Engineer: The target is a UrcA family protein from Sphingomonas: MILVSLMLALALAPPPSNGTPPAKAAWESCLQTFAQVESLGSKSDVTIAVGALAACSSDRDRYTKSLIREAGASPQTGQTAIERAQKQIAADQRDLTIRLLSFIRRARRT

The starting design is an 85-residue minibinder: NPKRRRLQRQIRRKRREIARRIRAVAASGLPKDEKPAAMGDLLREMFRYVMQFVQRNADDDDILLNHGLAQVGIPIALALYYLAQ

Predicted starting complex, target first:
Amino acid sequence: MILVSLMLALALAPPPSNGTPPAKAAWESCLQTFAQVESLGSKSDVTIAVGALAACSSDRDRYTKSLIREAGASPQTGQTAIERAQKQIAADQRDLTIRLLSFIRRARRT
Amino acid sequence: NPKRRRLQRQIRRKRREIARRIRAVAASGLPKDEKPAAMGDLLREMFRYVMQFVQRNADDDDILLNHGLAQVGIPIALALYYLAQ
């Protein structure tokens, strides 16, 4: 029982991405954990993904702050650190949402 | 980091409580079609506990947050095991 549970948990846990900032990885882990919980129920894949983005907004905000801190250490090229971080967050959210939908669909096919 | 280790132990304690309650739902007389919803409620409780606990106690500690999220995965796997029986 315990060994089967550990194997299932490892199979369901998202692999960490190489080179991913720790705050971005935490954000993705929050999204996927929320989605795993909600996938046991009857909500649609899209409804779950929208809910995950709302439930994990504090992790998105932490990642945004880390990007602002990193950008403030480099020369300005006509954009503020805040504007660059917001552009990066928008791109990362689109990518993470696409990956999250694929993750939910895979989990539900079994 | 002794503070982080103490907080990690508290999360594991909550995980063990949730796992016991999942097993109790599995063994209960609830109708088979009601058990997924009952287990889902317990898993939502575990997730909410982790998010609130980390925010209150160590809001910028990514290591603690990742530990807590991994701890949610264990009762998820347990629930899936029982629901597949």
């Amino acid at each position: 029982m315990i060994l089967v549970s550990l194997m299932l948990a490892l199979a369901l846990a998202p692999p960490p991405s190489n080179g991913t900032p720790p705050a971005k990885a935490a954000w993705e882990s929050c999204l996927q954990t929320f989605a795993q919980v909600e996938s046991l129920g009857s909500k649609s894949d899209v409804t779950i993904a929208v809910g995950a983005l709302a439930a994990c907004s504090s992790d998105r905000d932490r990642y945004t702050k880390s990007l602002i801190r990193e950008a403030g250490a480099s020369p300005q090229t006509g954009q503020t650190a805040i504007e660059r971080a917001q552009k990066q967050i928008a791109a990362d959210q689109r990518d993470l949402t696409i990956r999250l939908l694929s993750f939910i669909r895979r989990a539900r096919r079994t | 980091n002794p503070k982080r280790r103490r907080l990690q132990r508290q999360i594991r304690r909550k995980r063990r409580e949730i796992a016991r309650r999942i097993r109790a739902v599995a063994a209960s007389g609830l109708p088979k079609d009601e058990k997924p919803a009952a287990m889902g409620d317990l898993l939502r409780e575990m997730f909410r506990y982790v998010m609130q606990f980390v925010q209150r106690n160590a809001d910028d500690d990514d290591i603690l947050l990742n530990h807590g999220l991994a701890q949610v995965g264990i009762p998820i796997a347990l629930a899936l095991y029982y629901l597949a029986q």

Where do they meet?

Analyst: The site is mostly helical. The binder's second and third helices cover the target's C30, T33, F34, V37 and L40, a largely nonpolar strip with the charged E38, K43, D59 and R62 around it. Every structure and every shift in binding here comes from computation, not measurement.

Engineer: The first candidate is L78I, in the binder's third helix, where the leucine only grazes the target's S5. Does this variant hold on to the target more tightly?

Analyst: Seemingly not; its predicted grip stays similar. I78 makes no lasting contact, so the side chain's shape probably matters little here. Elsewhere, the binder's D62 gains a salt bridge to the target's R62, without evident benefit. The start remains the running best.

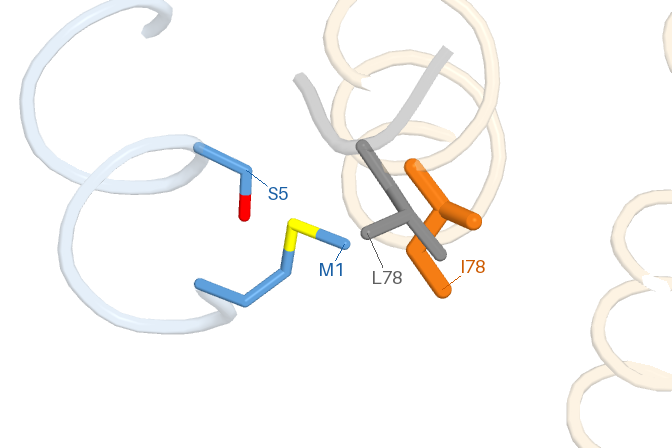
L78I near the target's M1 and S5, with the old side chain gray, the new one orange and target residues blue. Throughout, dashed lines are the polar contacts of just the one model drawn; the description keeps to bonds found in a majority of the models.

Engineer: L43, in the binder's second helix, rests against the target's V37. Is L43M a neutral change as far as binding goes?

Analyst: No, it's predicted to be detrimental, so leucine stays. The variant can't be placed reliably on the target, which leaves its contacts unknown. Branched leucine may fit V37 better than the longer, more flexible methionine.

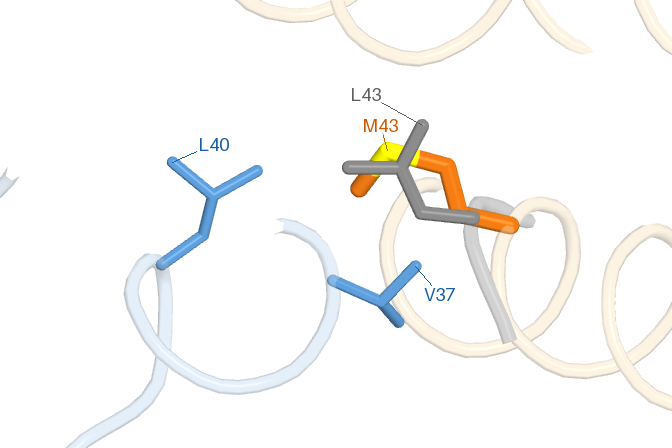
L43M beside the target's V37 and L40.

Engineer: Q55, in the same helix, has no stable contact with the target. Tell me whether the Q55Y variant gains or loses affinity.

Analyst: Neither; computed affinity is about unchanged. The tyrosine lies against the target's S58 and R62 and hydrogen-bonds to its D59, while the binder's D62 pairs with R62. These additions may only repay the cost of displacing water from polar groups. The swap isn't kept.

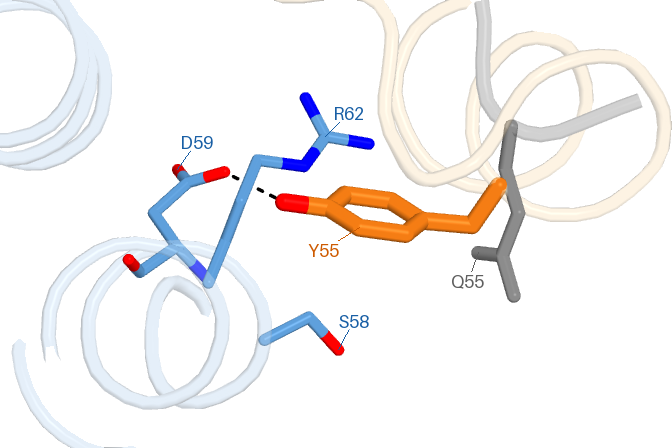
Q55Y with the target's S58, D59 and R62.

Engineer: G73, in the binder's third helix, also lacks a steady partner. Does G73M weaken the interaction?

Analyst: Yes, it greatly weakens the predicted interaction, and glycine stays. No dependable bound arrangement emerges. In the starting complex this position lies between binder residues touching the target's T33 and V37, so there may be no room for a long side chain.

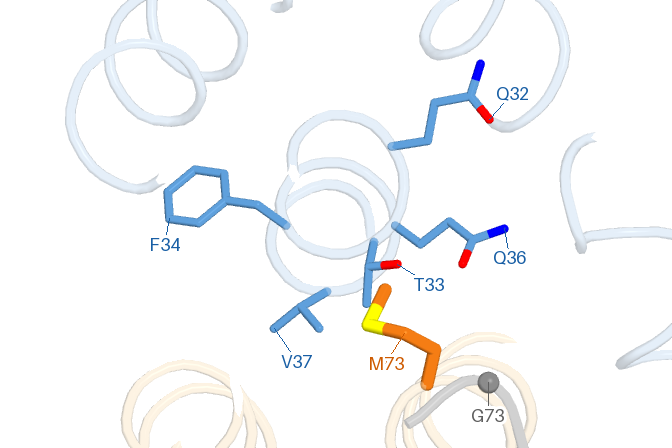
G73M laid onto the earlier design's pose, with the target's Q32, T33, F34, Q36 and V37.

Engineer: F47, in the binder's second helix, nestles against the target's C30, T33 and F34. Is this binder improved by F47Y?

Analyst: It appears not; modelled binding worsens sharply, and the variant's placement is uncertain. Tyrosine adds just a hydroxyl, but burying that polar group in a snug, mostly nonpolar spot is probably costly. The start is still the running best.

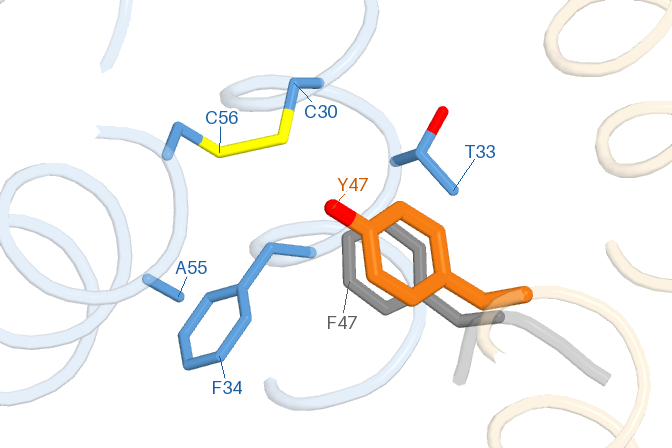
F47Y among the target's C30, T33, F34, A55 and C56.

Engineer: P36, earlier in that binder helix, makes no consistent target contact. Does the P36R variant hold on more tightly?

Analyst: Seemingly yes, and by a large predicted margin. It becomes the running best, so later candidates carry R36. The arginine only brushes the target's L40, which hardly explains the gain. Proline lacks the backbone hydrogen used in helical bonding, so replacing it may steady this part of the helix.

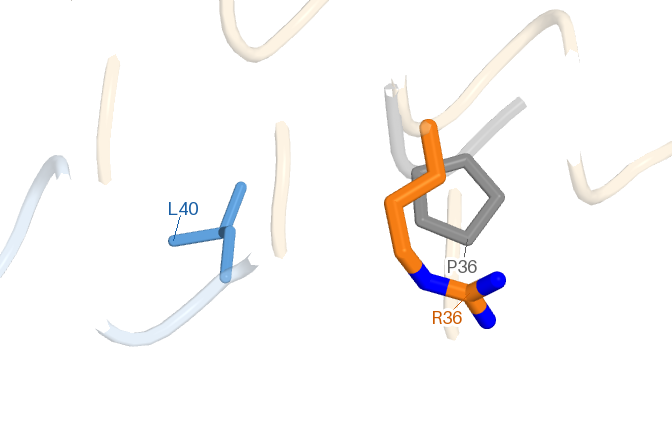
P36R near the target's L40.

Engineer: With R36 in place, the binder's F47 still meets the target's C30, T33 and F34. Is F47Y neutral in this setting?

Analyst: No, it's predicted to be strongly detrimental again, and it is dropped. Y47 keeps T33 and F34 but loses C30. The binder's R44 and L80 also lose their close packing with the target's E38 and L40, respectively, though its A77 gains contact with the target's S5. The hydroxyl may be nudging the whole interface out of position.

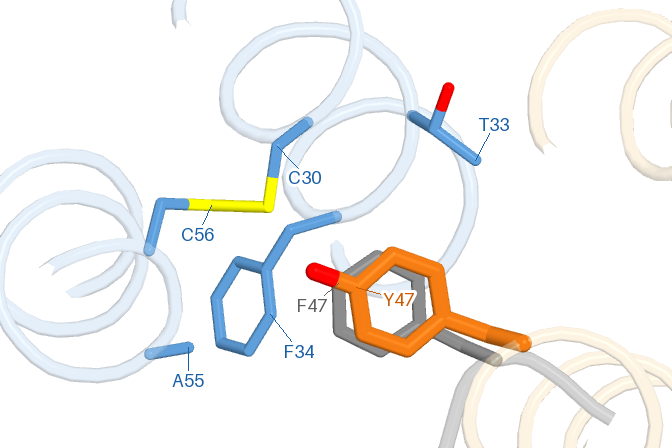
F47Y in the R36 design, with the target's C30, T33, F34, A55 and C56.

Engineer: G40, in the binder's second helix, scarcely reaches the target's V37. Tell me whether the G40I variant gains or loses affinity.

Analyst: It gains predicted affinity, and the running best now carries R36 and I40. The isoleucine settles against the target's L40, plausibly filling a gap with nonpolar surface while stiffening the helix. The binder's R44 loses some packing with the target's E38 and sits near the similarly charged K43, but the balance is favorable.

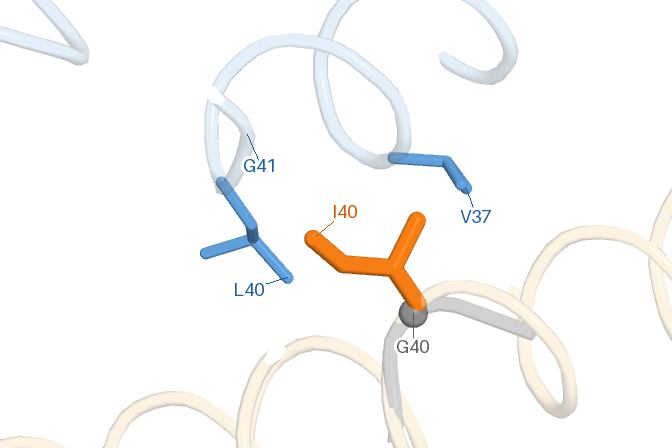
G40I with the target's V37, L40 and G41.

Engineer: D62, in the binder's third helix, lightly touches the target's P22, A23, A26 and R62. Does D62I weaken the interaction?

Analyst: No, the modelled interaction is essentially unaffected. Isoleucine sits more firmly against P22, A23 and R62, but gives up a negative charge near that arginine. The effects may cancel, and the running best keeps aspartate.

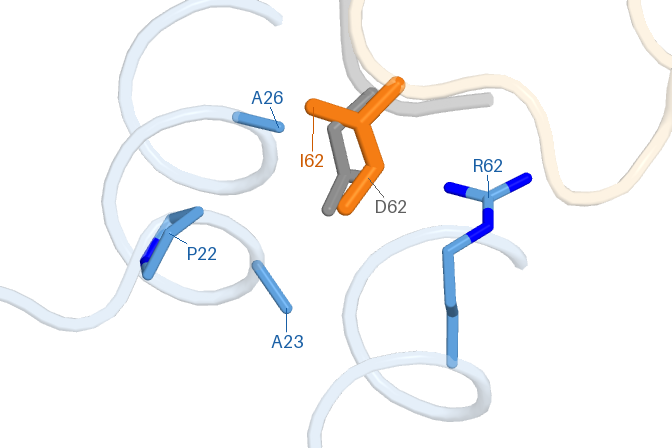
D62I beside the target's P22, A23, A26 and R62.

Engineer: Back to the binder's F47 and its contacts with the target's C30, T33 and F34. Is the design improved by F47L?

Analyst: It appears not; predicted binding is far worse, with no trustworthy placement, so F47 stays. Leucine is nonpolar too, but smaller and not flat. Taken with the tyrosine results, this suggests that the spot needs an aromatic ring's shape without a polar tip.

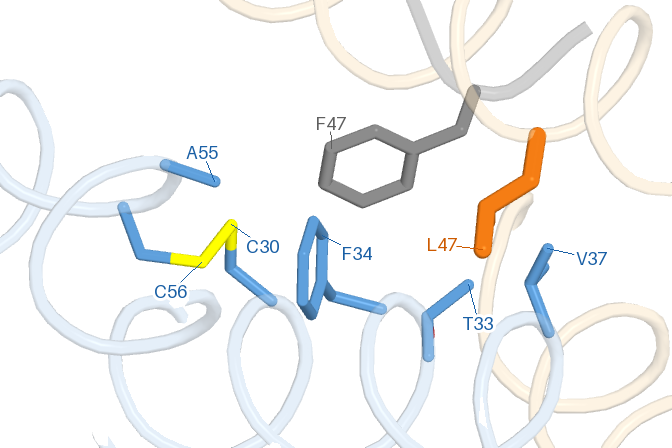
F47L laid onto the earlier design's pose, with the target's C30, T33, F34, V37, A55 and C56.

Engineer: The binder's D59, in a loop, hydrogen-bonds through its backbone to the target's R62. Does the D59P variant grip more tightly?

Analyst: Seemingly not; its computed grip stays similar, and the swap isn't carried forward. Proline makes the same backbone bond. Its carbonyl can still accept a hydrogen bond, which probably explains why the side chain can change so freely.

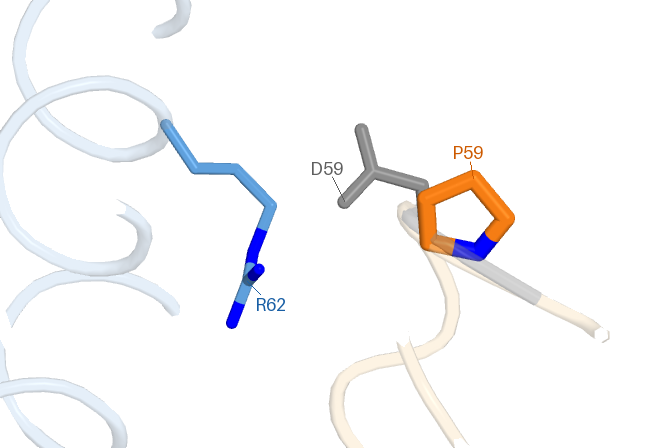
D59P next to the target's R62.

Engineer: L80, in the binder's third helix, leans on the target's L40. Is L80K neutral for binding?

Analyst: Yes, it's expected to be neutral. Lysine keeps the contact with L40, presumably using the hydrocarbon part of its side chain while its charged end stays in water. The running best retains leucine.

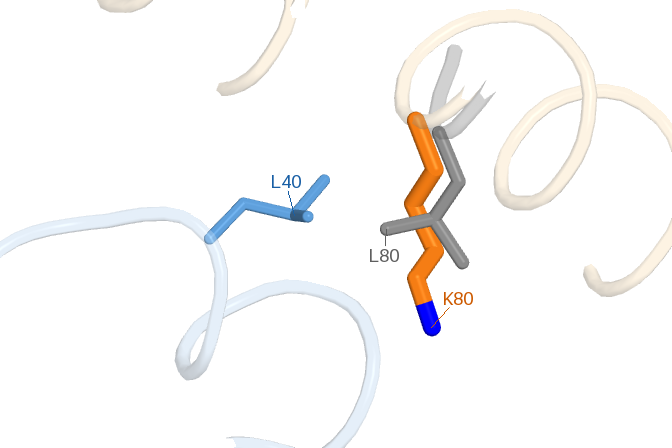
L80K beside the target's L40.

Engineer: R44, in the binder's second helix, forms a salt bridge with the target's E38, yet lies near its positive K43. Tell me whether the R44F variant gains or loses affinity.

Analyst: It loses a great deal of predicted affinity and is set aside. The complex is too uncertain to read contacts from. Phenylalanine removes any repulsion from K43 but can't pair with E38, and that pairing likely matters more.

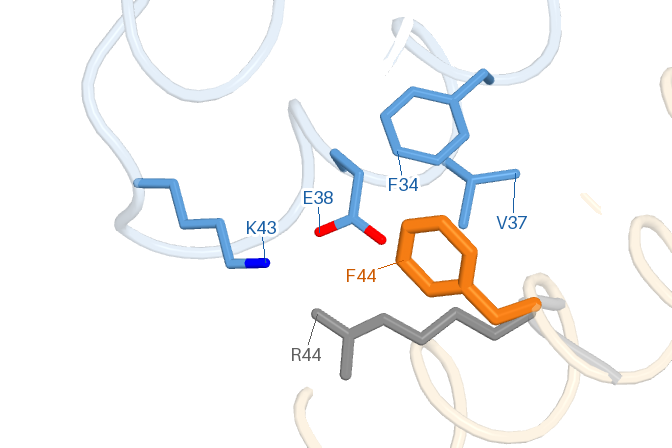
R44F laid onto the earlier design's pose, with the target's F34, V37, E38 and K43.

Engineer: M51, further along that binder helix, touches the target's C30. Does M51Y weaken the interaction?

Analyst: Yes, it weakens the computed interaction, so methionine stays. Tyrosine keeps C30 and adds both packing and a hydrogen bond with the target's D59, so the contacts don't explain the loss. Perhaps a rigid ring fits less comfortably than a flexible chain.

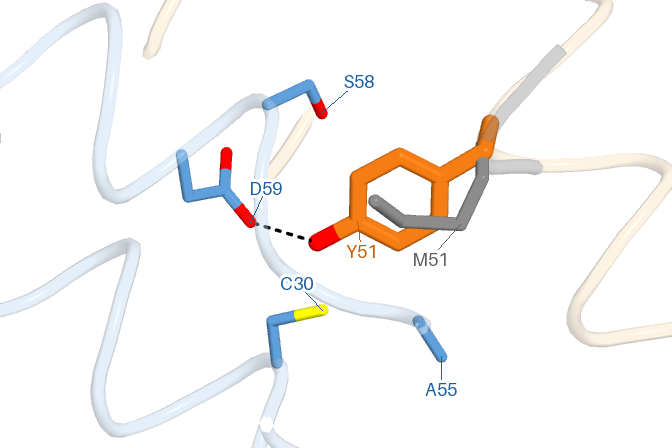
M51Y with the target's C30, A55, S58 and D59.

Engineer: Take the binder's R44 again, paired with the target's E38 and close to its K43. Is this binder improved by R44Y?

Analyst: It appears not; modelled binding worsens greatly, and arginine stays. Tyrosine lies against the target's F34, V37 and E38 and hydrogen-bonds to E38. The binder's D62 and L65 also gain contacts with the target's P22 and A26, respectively. Both aromatic swaps remove the positive charge, suggesting that extra packing and a neutral hydrogen bond can't replace the salt bridge.

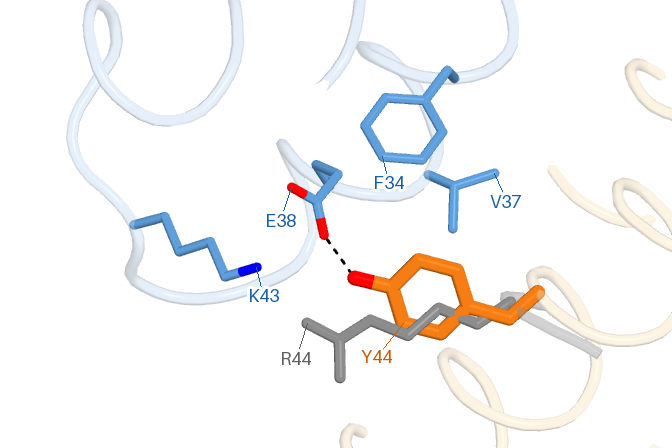
R44Y among the target's F34, V37, E38 and K43.

Engineer: I76, in the binder's third helix, contacts the target's Q36 and V37. Does the I76T variant hold on more tightly?

Analyst: Seemingly not; its predicted grip is much the same, and the swap isn't kept. The smaller, more polar threonine retains Q36 but loses V37. That contact may be dispensable because the binder's L43 also covers V37.

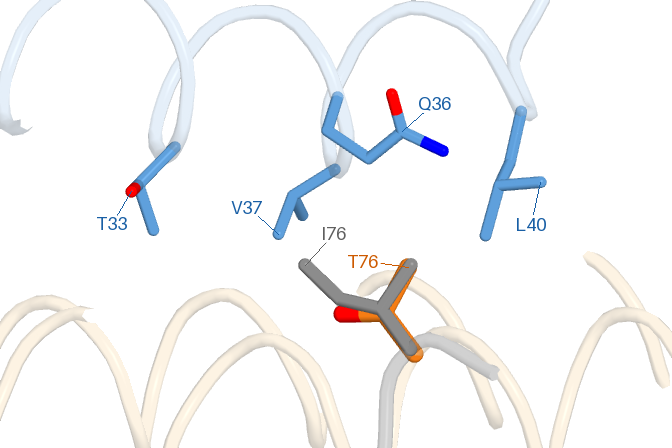
I76T with the target's T33, Q36, V37 and L40.

Engineer: Which candidate comes out best overall?

Analyst: The one carrying P36R and G40I, which is predicted to bind far better than the start: NPKRRRLQRQIRRKRREIARRIRAVAASGLPKDEKRAAMIDLLREMFRYVMQFVQRNADDDDILLNHGLAQVGIPIALALYYLAQ

Its interface is modelled with confidence. Both changed residues meet the target's L40: I40 rests against it, and in this design R36 hydrogen-bonds to its backbone.

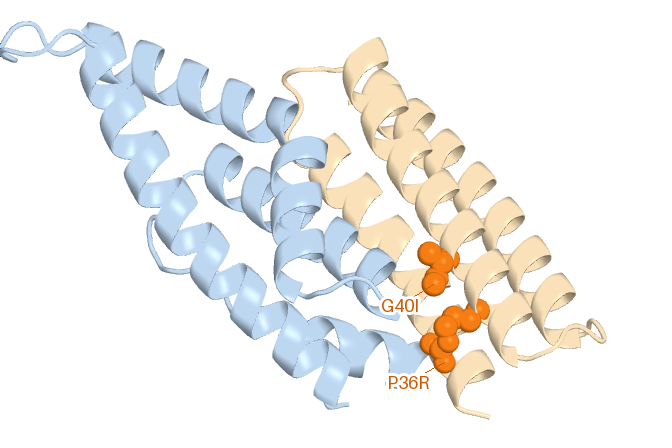
The whole final complex, with the target pale blue, the binder pale orange and the side chains changed by P36R and G40I as orange spheres.

Engineer: So what does this target want from a binder?

Analyst: The predictions favor a closely fitted nonpolar center with a salt bridge beside it. On the binder, that means phenylalanine at 47 against the target's C30, T33 and F34, leucine at 43 against V37, methionine at 51 against C30, and arginine at 44 paired with E38. Near the target's L40, they favor arginine over proline at binder position 36 and isoleucine over glycine at 40. The binder's L69 and V72 also cover the target's T33, though no swap tests them.

Binder positions 55, 59, 62, 76, 78 and 80 each tolerate the swap tried, without clear gain. The predictions argue against bulk at 73, tyrosine or leucine at 47, aromatic rings at 44, methionine at 43 and tyrosine at 51, even where a replacement makes more contacts.